# Design review: a nanobody against phosphocarrier protein HPr

The target is the phosphocarrier protein HPr from Bacillota.

Target sequence: MVSQKVRVKNPSGLHLRPAGVLCSTALQFKCRVRFTFREATVNAKSVLSVLGACVKEGDEITFECEGEDEDQALATMVKAVEEGLGEEQKN

Starting nanobody, numbered sequentially along the chain: QLQLVESGGGLVQAGGSMRLSCAASGTDFLLAMGWHRQAPGKQRELVAKIYILGAKYDDSVKGRFTISRDNTKNTVYLQMNSLKVEDTAVYYCAAIAFEDVEKEYWGQGTQVTVSS

Backbone model:
């Protein structure tokens, strides 16, 4: 298992469109992709679970990836969040 | 109701190129779109799949086929170059929608025939 903390910087947090982008990104990988937030563990491959976490702009989450492609998954998930999950970050 | 319509298939000589298109209707937020193919007497196999961020290819088409997506039209394309006779198959469009990530939607297929 590999893990890395990342700060959510996109204005909408993990709402509707960013949640879909995050889930779509996680679906590329065979490994388990989860994140922790406020002691809750969230399945990144479940759009309903991601929405239910209520992660907002400025919050930190910790990705956890476990499986045969865990290193690629972690790097890709972190990069997707750092790039704003499809949103512009000019504010 | 999500519907997928393929177009662009037909007959092409080996070494040639062809572009397939698949348009999605139903105003869905699509998390993935892709192409599968089925040759006569064989099982349907993945060709390429495009996600919102990233794409994957079967090894047999890597370097020859390119999948791309026009998010403004909910349309996915498959550019097929350096075509071989073994690429002959029915090509099916597939998609995964936001509201149910465990369900794949399928088109009716388009025939691609590569002649020597």
């Amino acid at each position: 298992m590999v893990s890395q903390k990342v700060r959510v910087k996109n204005p909408s947090g993990l709402h509707l469109r960013p949640a879909g982008v995050l889930c779509s990104t996680a679906l590329q990988f065979k490994c388990r992709v989860r994140f922790t937030f406020r002691e809750a563990t969230v399945n990144a491959k479940s759009v309903l679970s991601v929405l239910g976490a209520c992660v907002k702009e400025g919050d930190e989450i910790t990705f956890e990836c476990e499986g045969e492609d865990e290193d690629q998954a972690l790097a890709t998930m972190v990069k997707a969040v750092e790039e704003g999950l499809g949103e512009e970050q000019k504010n | 109701q999500l519907q997928l319509v393929e177009s662009g298939g037909g007959l092409v000589q080996a070494g040639g190129s062809m572009r397939l298109s698949c348009a999605a209707s139903g105003t869905d937020f699509l998390l993935a779109m892709g192409w599968h193919r089925q040759a006569p007497g064989k099982q349907r196999e993945l060709v390429a799949k495009i996600y919102i961020l990233g794409a994957k290819y079967d090894d047999s088409v890597k370097g020859r086929f390119t999948i791309s997506r026009d998010n403004t039209k909910n349309t996915v394309y498959l550019q097929m170059n350096s075509l071989k006779v073994e690429d002959t198959a029915v090509y099916y469009c597939a998609a995964i929608a936001f509201e149910d990530v465990e369900k794949e939607y399928w088109g009716q297929g388009t025939q691609v025939t590569v002649s020597s």

All structures and binding changes here are computed predictions, and none has been confirmed by measurement.

1. The predicted effect of I52V/D100N on binding is positive. In CDR2, the smaller valine keeps the isoleucine's contacts with target V21 and S24, including a backbone hydrogen bond to S24. Binder position 100, in CDR3, has no lasting contact before or after. The contacts do not explain the gain, and both swaps are carried forward.

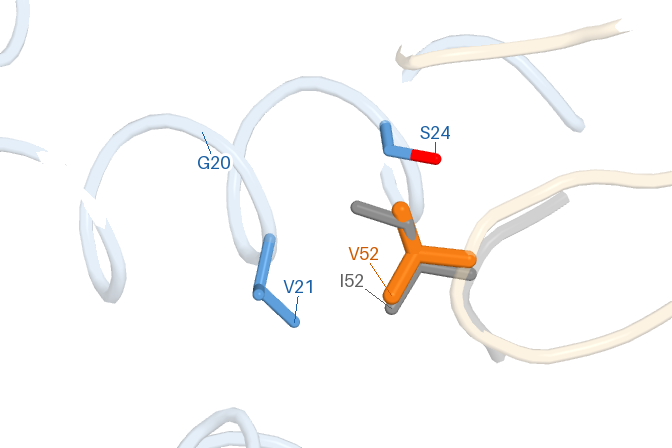
I52V beside target G20, V21 and S24, with the old side chain gray, the new one orange and the target's residues blue. In every panel, a dashed line is a polar contact in that particular model; only those that persist from model to model count as bonds in the text.

2. Y51S/V52W, compared with the best design so far, produces far looser predicted binding. Binder Y51 lies against target L27 and Q28, and V52 against V21 and S24, but the variant cannot be placed reliably. Losing the ring, forcing a bulky tryptophan against the helix, or both could be responsible.

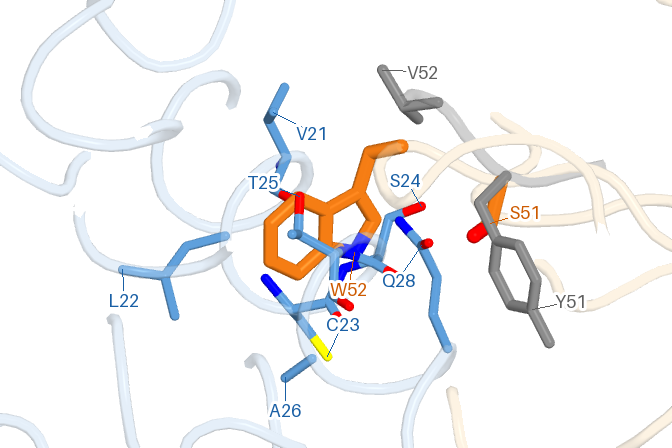
Y51S/V52W laid onto the earlier design's pose, with target V21 through A26 and Q28.

3. F29I/L31M likely makes the nanobody a far looser binder. In CDR1, F29 rests on target R17 and G20, while L31 covers G20, C23 and S24. The variant has no dependable binding geometry. Both replacements are hydrophobic, which suggests that this patch also needs a particular shape.

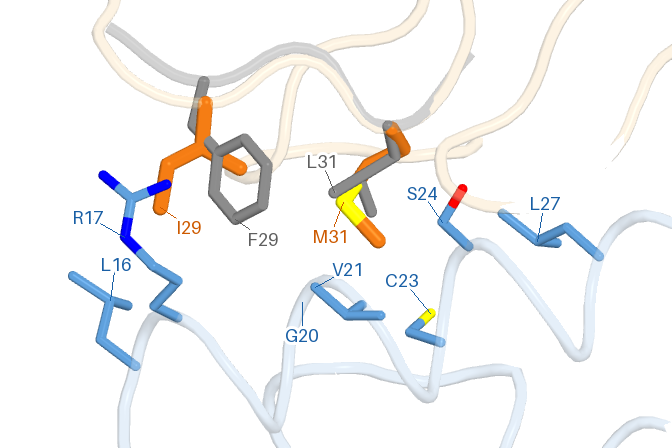
F29I/L31M near target R17, G20, C23 and S24.

4. As I read the prediction, A55T is a gain for binding. Neither alanine nor threonine at this CDR2 position stays in touch with the target, so the contacts offer no explanation. The swap joins the best design so far.

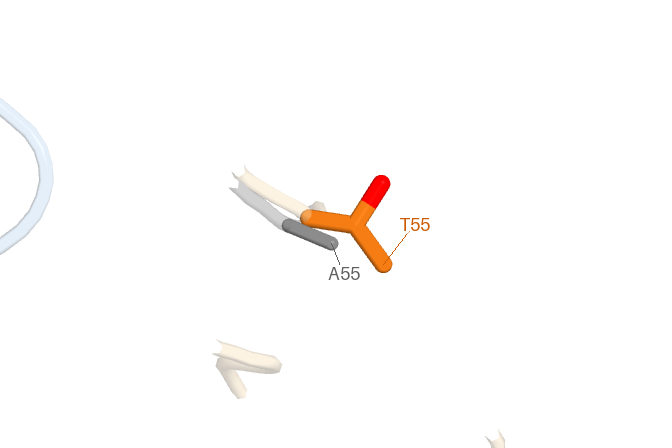
A55T, with no target residue close enough to be drawn.

5. The short version for F98V: likely worse binding. The CDR3 phenylalanine spans target L16, G20 and V47, whereas valine reaches only V47. Binder V101 also loses its contact with target V47. Valine is probably too short to bridge this nonpolar surface.

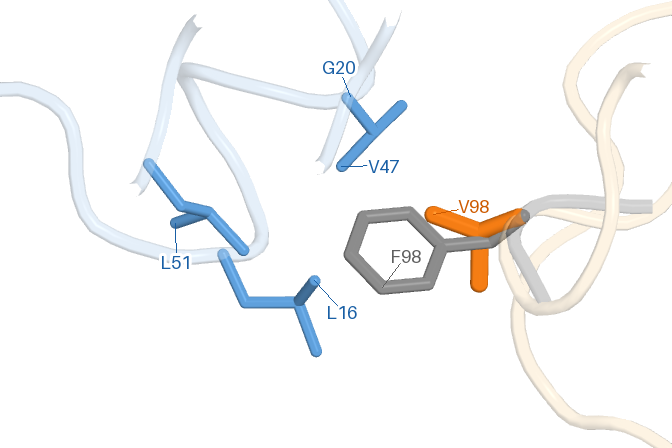
F98V with target L16, G20, V47 and L51.

6. The computed effect of F29Y/Y51H on binding is strongly negative. One swap adds a hydroxyl to the ring beside target R17 and G20, and the other puts a smaller, more polar ring at target L27 and Q28. Extra polarity may be costly at either site, but the modelled complex is too uncertain to tell.

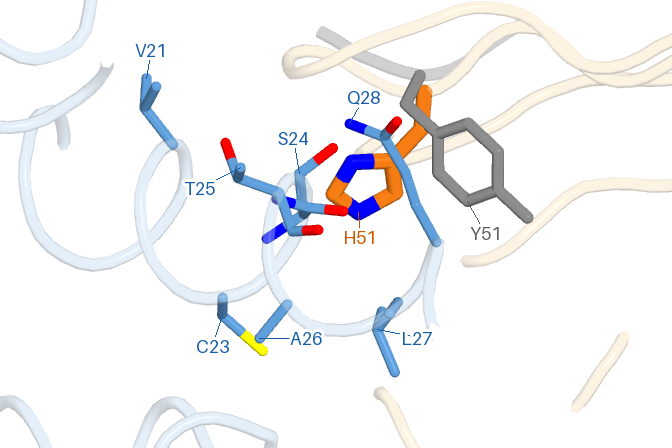
Y51H laid onto the earlier design's pose, with target V21 and C23 through Q28.

7. F29W/L53I, set against the best design so far, produces looser predicted binding. Binder W29 keeps target R17 and G20 and adds V21. In CDR2, I53 retains the leucine's contact with target V21 and its backbone hydrogen bond to Q28. Elsewhere, binder V101 loses target V47. This step cannot assign the cost to either swap.

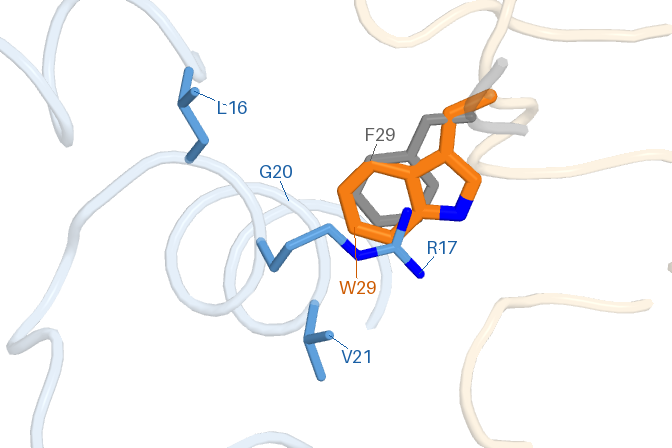
F29W with target L16, R17, G20 and V21.

8. L53V likely makes the nanobody a much looser binder. The backbone hydrogen bond to target Q28 survives, but the shorter side chain no longer reaches target V21, and binder V101 again loses target V47. Leucine's reach and shape seem to suit this spot, which casts some suspicion on L53I in the previous step.

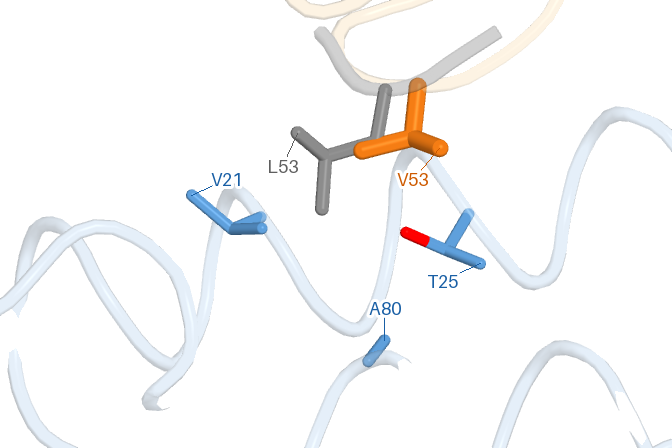
L53V with target V21, T25 and A80.

9. The way I see it, F29W/V101S is a predicted gain for binding. Binder W29 again adds target V21, while binder V52 gives that contact up. In CDR3, S101 still touches target V47 and now hydrogen bonds to the backbone of K45 and V47, which a valine side chain cannot do. Binder E102 also settles against target S46 and hydrogen bonds to it. These polar contacts are a plausible source of the gain, though neither swap is tested alone. Both are carried forward.

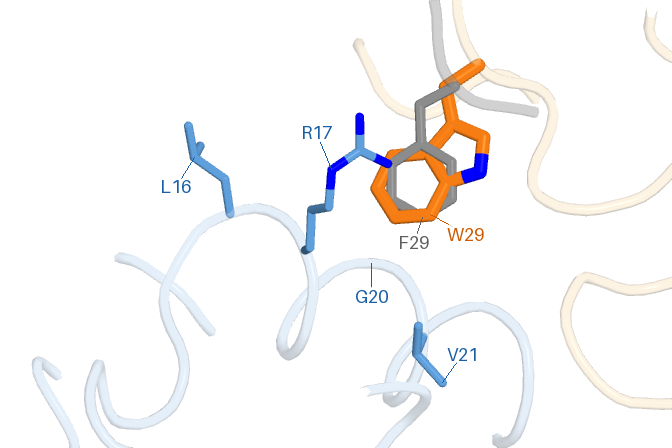
F29W beside target L16, R17, G20 and V21.

10. The short version for Y51Q/V52S: likely much worse binding. Binder Q51 keeps target Q28 but loses L27. S52 only grazes target S24 and Q28, and lacks the backbone hydrogen bond that valine makes to S24. Binder L53 shifts from target V21 to Q28. The polar replacements appear to unseat CDR2 from the helix.

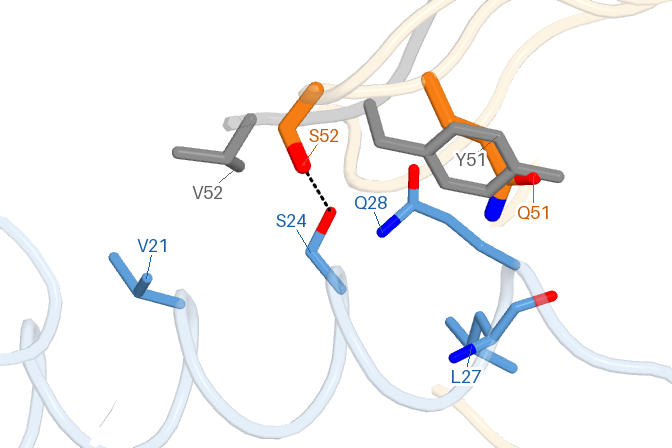
Y51Q/V52S with target V21, S24, L27 and Q28.

11. The expected effect of F98Y/E102A on binding is negative. Binder Y98 keeps the ring's contacts with target L16, G20 and V47 and adds a hydrogen bond to the L16 backbone. A102 loses the glutamate's packing and hydrogen bond with target S46. That loss may outweigh the new bond, although the tyrosine could carry a cost of its own.

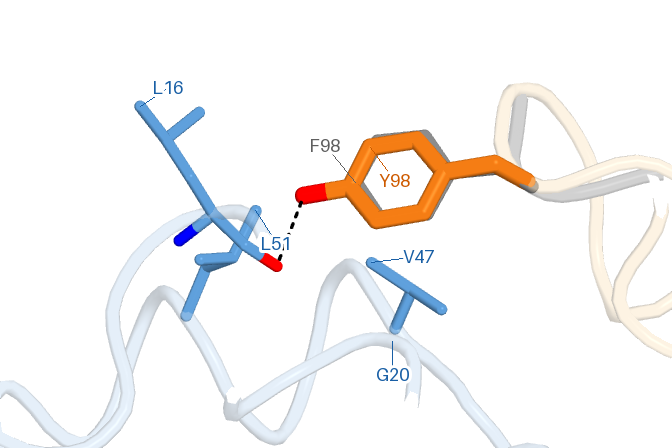
F98Y with target L16, G20, V47 and L51.

12. L31I/Y51W, compared with the best design so far, produces looser modelled binding. Binder I31 keeps the backbone hydrogen bond to target S24 but trades packing against G20, C23 and S24 for L27. W51 meets target L27 and Q28, as tyrosine does. The altered contacts point toward binder position 31, without clearing the tryptophan.

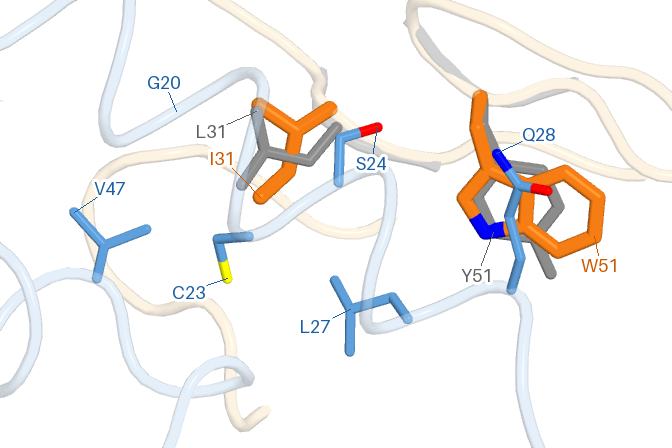
L31I/Y51W near target G20, C23, S24, L27 and Q28.

13. Y51G/V52I likely makes the nanobody a far looser binder. The variant finds no trustworthy placement on the target. Glycine removes the ring that covers target L27 and Q28, and makes the backbone more flexible. It is the likelier cause, since isoleucine beside target S24 merely restores the starting residue.

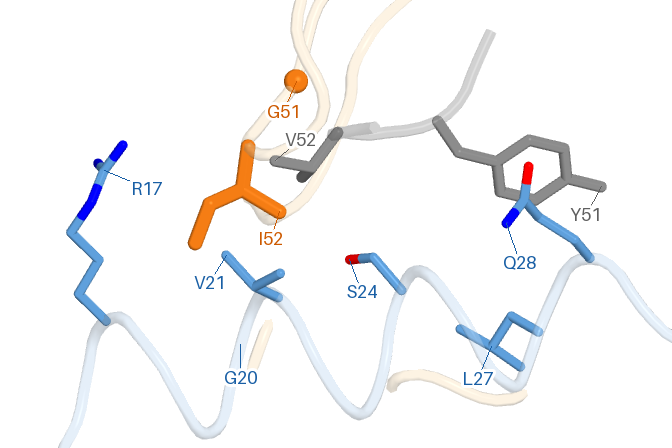
Y51G/V52I near target V21, S24, L27 and Q28.

14. I read L31Y/Y51A as a large predicted loss for binding. Tyrosine may crowd the leucine's place against target G20, C23 and S24, while alanine is probably too small to cover target L27 and Q28. Both ideas rest on the old contacts, because the variant's position is unresolved.

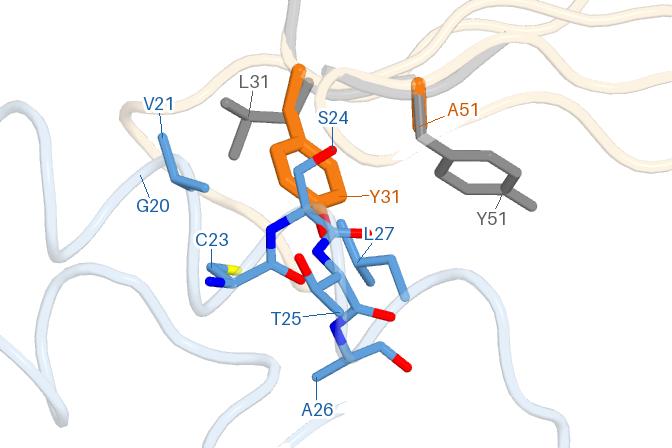
L31Y/Y51A laid onto the earlier design's pose, near target G20, C23, S24 and L27.

15. The short version for L53N/F98I: likely worse binding. Binder N53 exchanges nonpolar contact with target V21 for hydrogen bonds to T25 and Q28. I98 holds target L16 and V47 but loses G20. The new bonds apparently fail to repay the packing lost across the two sites.

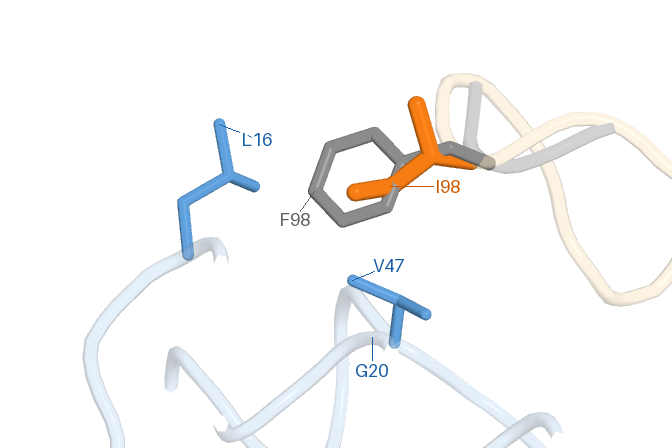
F98I with target L16, G20 and V47.

16. The predicted effect of V52N on binding is negative. Asparagine keeps both the packing and the backbone hydrogen bond with target S24, so the contacts do not explain the loss. One possibility is that its amide sheds water here without finding a good partner.

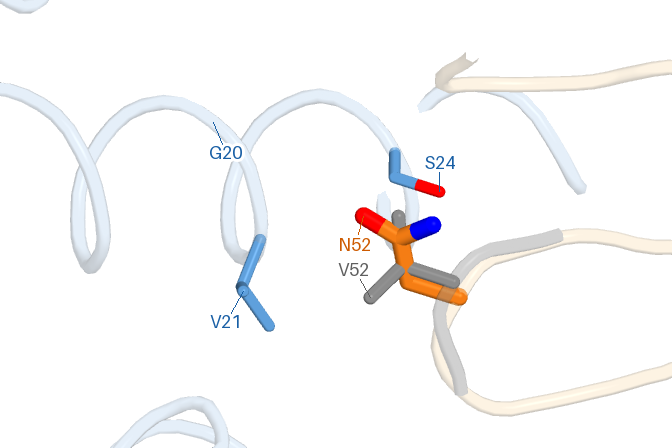
V52N with target G20, V21 and S24.

17. I96R, compared with the best design so far, produces roughly equivalent predicted binding. Both residues at this CDR3 position lean on target L27, and the aliphatic stem of arginine may stand in for isoleucine. The swap is not carried forward.

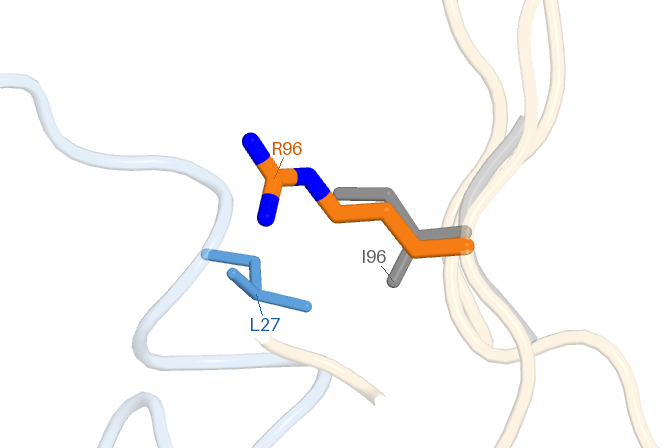
I96R with target L27.

The best design overall comes from step 9 and carries F29W/I52V/A55T/D100N/V101S. It is predicted to bind far better than the start, and its interface is modelled with confidence.

Final sequence: QLQLVESGGGLVQAGGSMRLSCAASGTDWLLAMGWHRQAPGKQRELVAKIYVLGTKYDDSVKGRFTISRDNTKNTVYLQMNSLKVEDTAVYYCAAIAFENSEKEYWGQGTQVTVSS

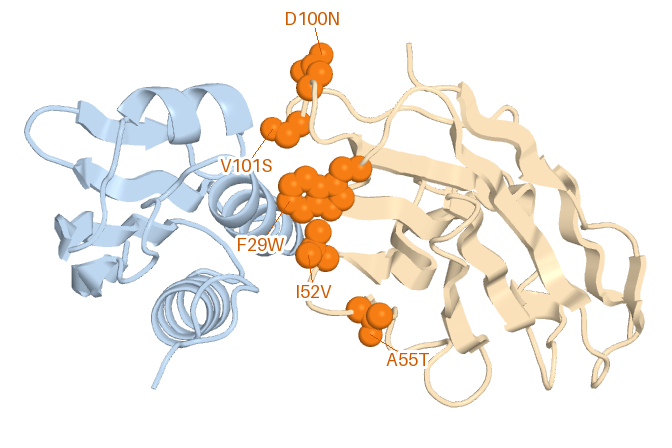
The whole final complex, with the target pale blue, the binder pale orange and the side chains that differ from the start as orange spheres.

The predictions favor a binder that covers the target's helical face, from L16 to Q28, with well-fitted nonpolar and aromatic side chains. The clearest evidence comes from single swaps in the binder: phenylalanine beats valine at 98, leucine beats valine at 53, and valine beats asparagine at 52. Paired swaps support keeping binder L31 against target G20, C23 and S24, and binder Y51 against target L27 and Q28. Binder position 29 accommodates phenylalanine or tryptophan beside target R17 and G20.

Around target K45, S46 and V47, the favored design uses hydrogen bonds, from a small hydroxyl at binder 101 and a glutamate at 102. Threonine is preferred to alanine at binder 55 for no visible reason, and position 96 tolerates arginine. Binder K56 hydrogen bonds to the backbone of target Q28 but is never varied.

The predictions argue against shrinking binder 51, 53 or 98, placing large rings at 31 or 52, and making 51 through 53 more polar, though several of these warnings rest on paired swaps. An added hydrogen bond should not be expected to help when existing contacts are lost along with it.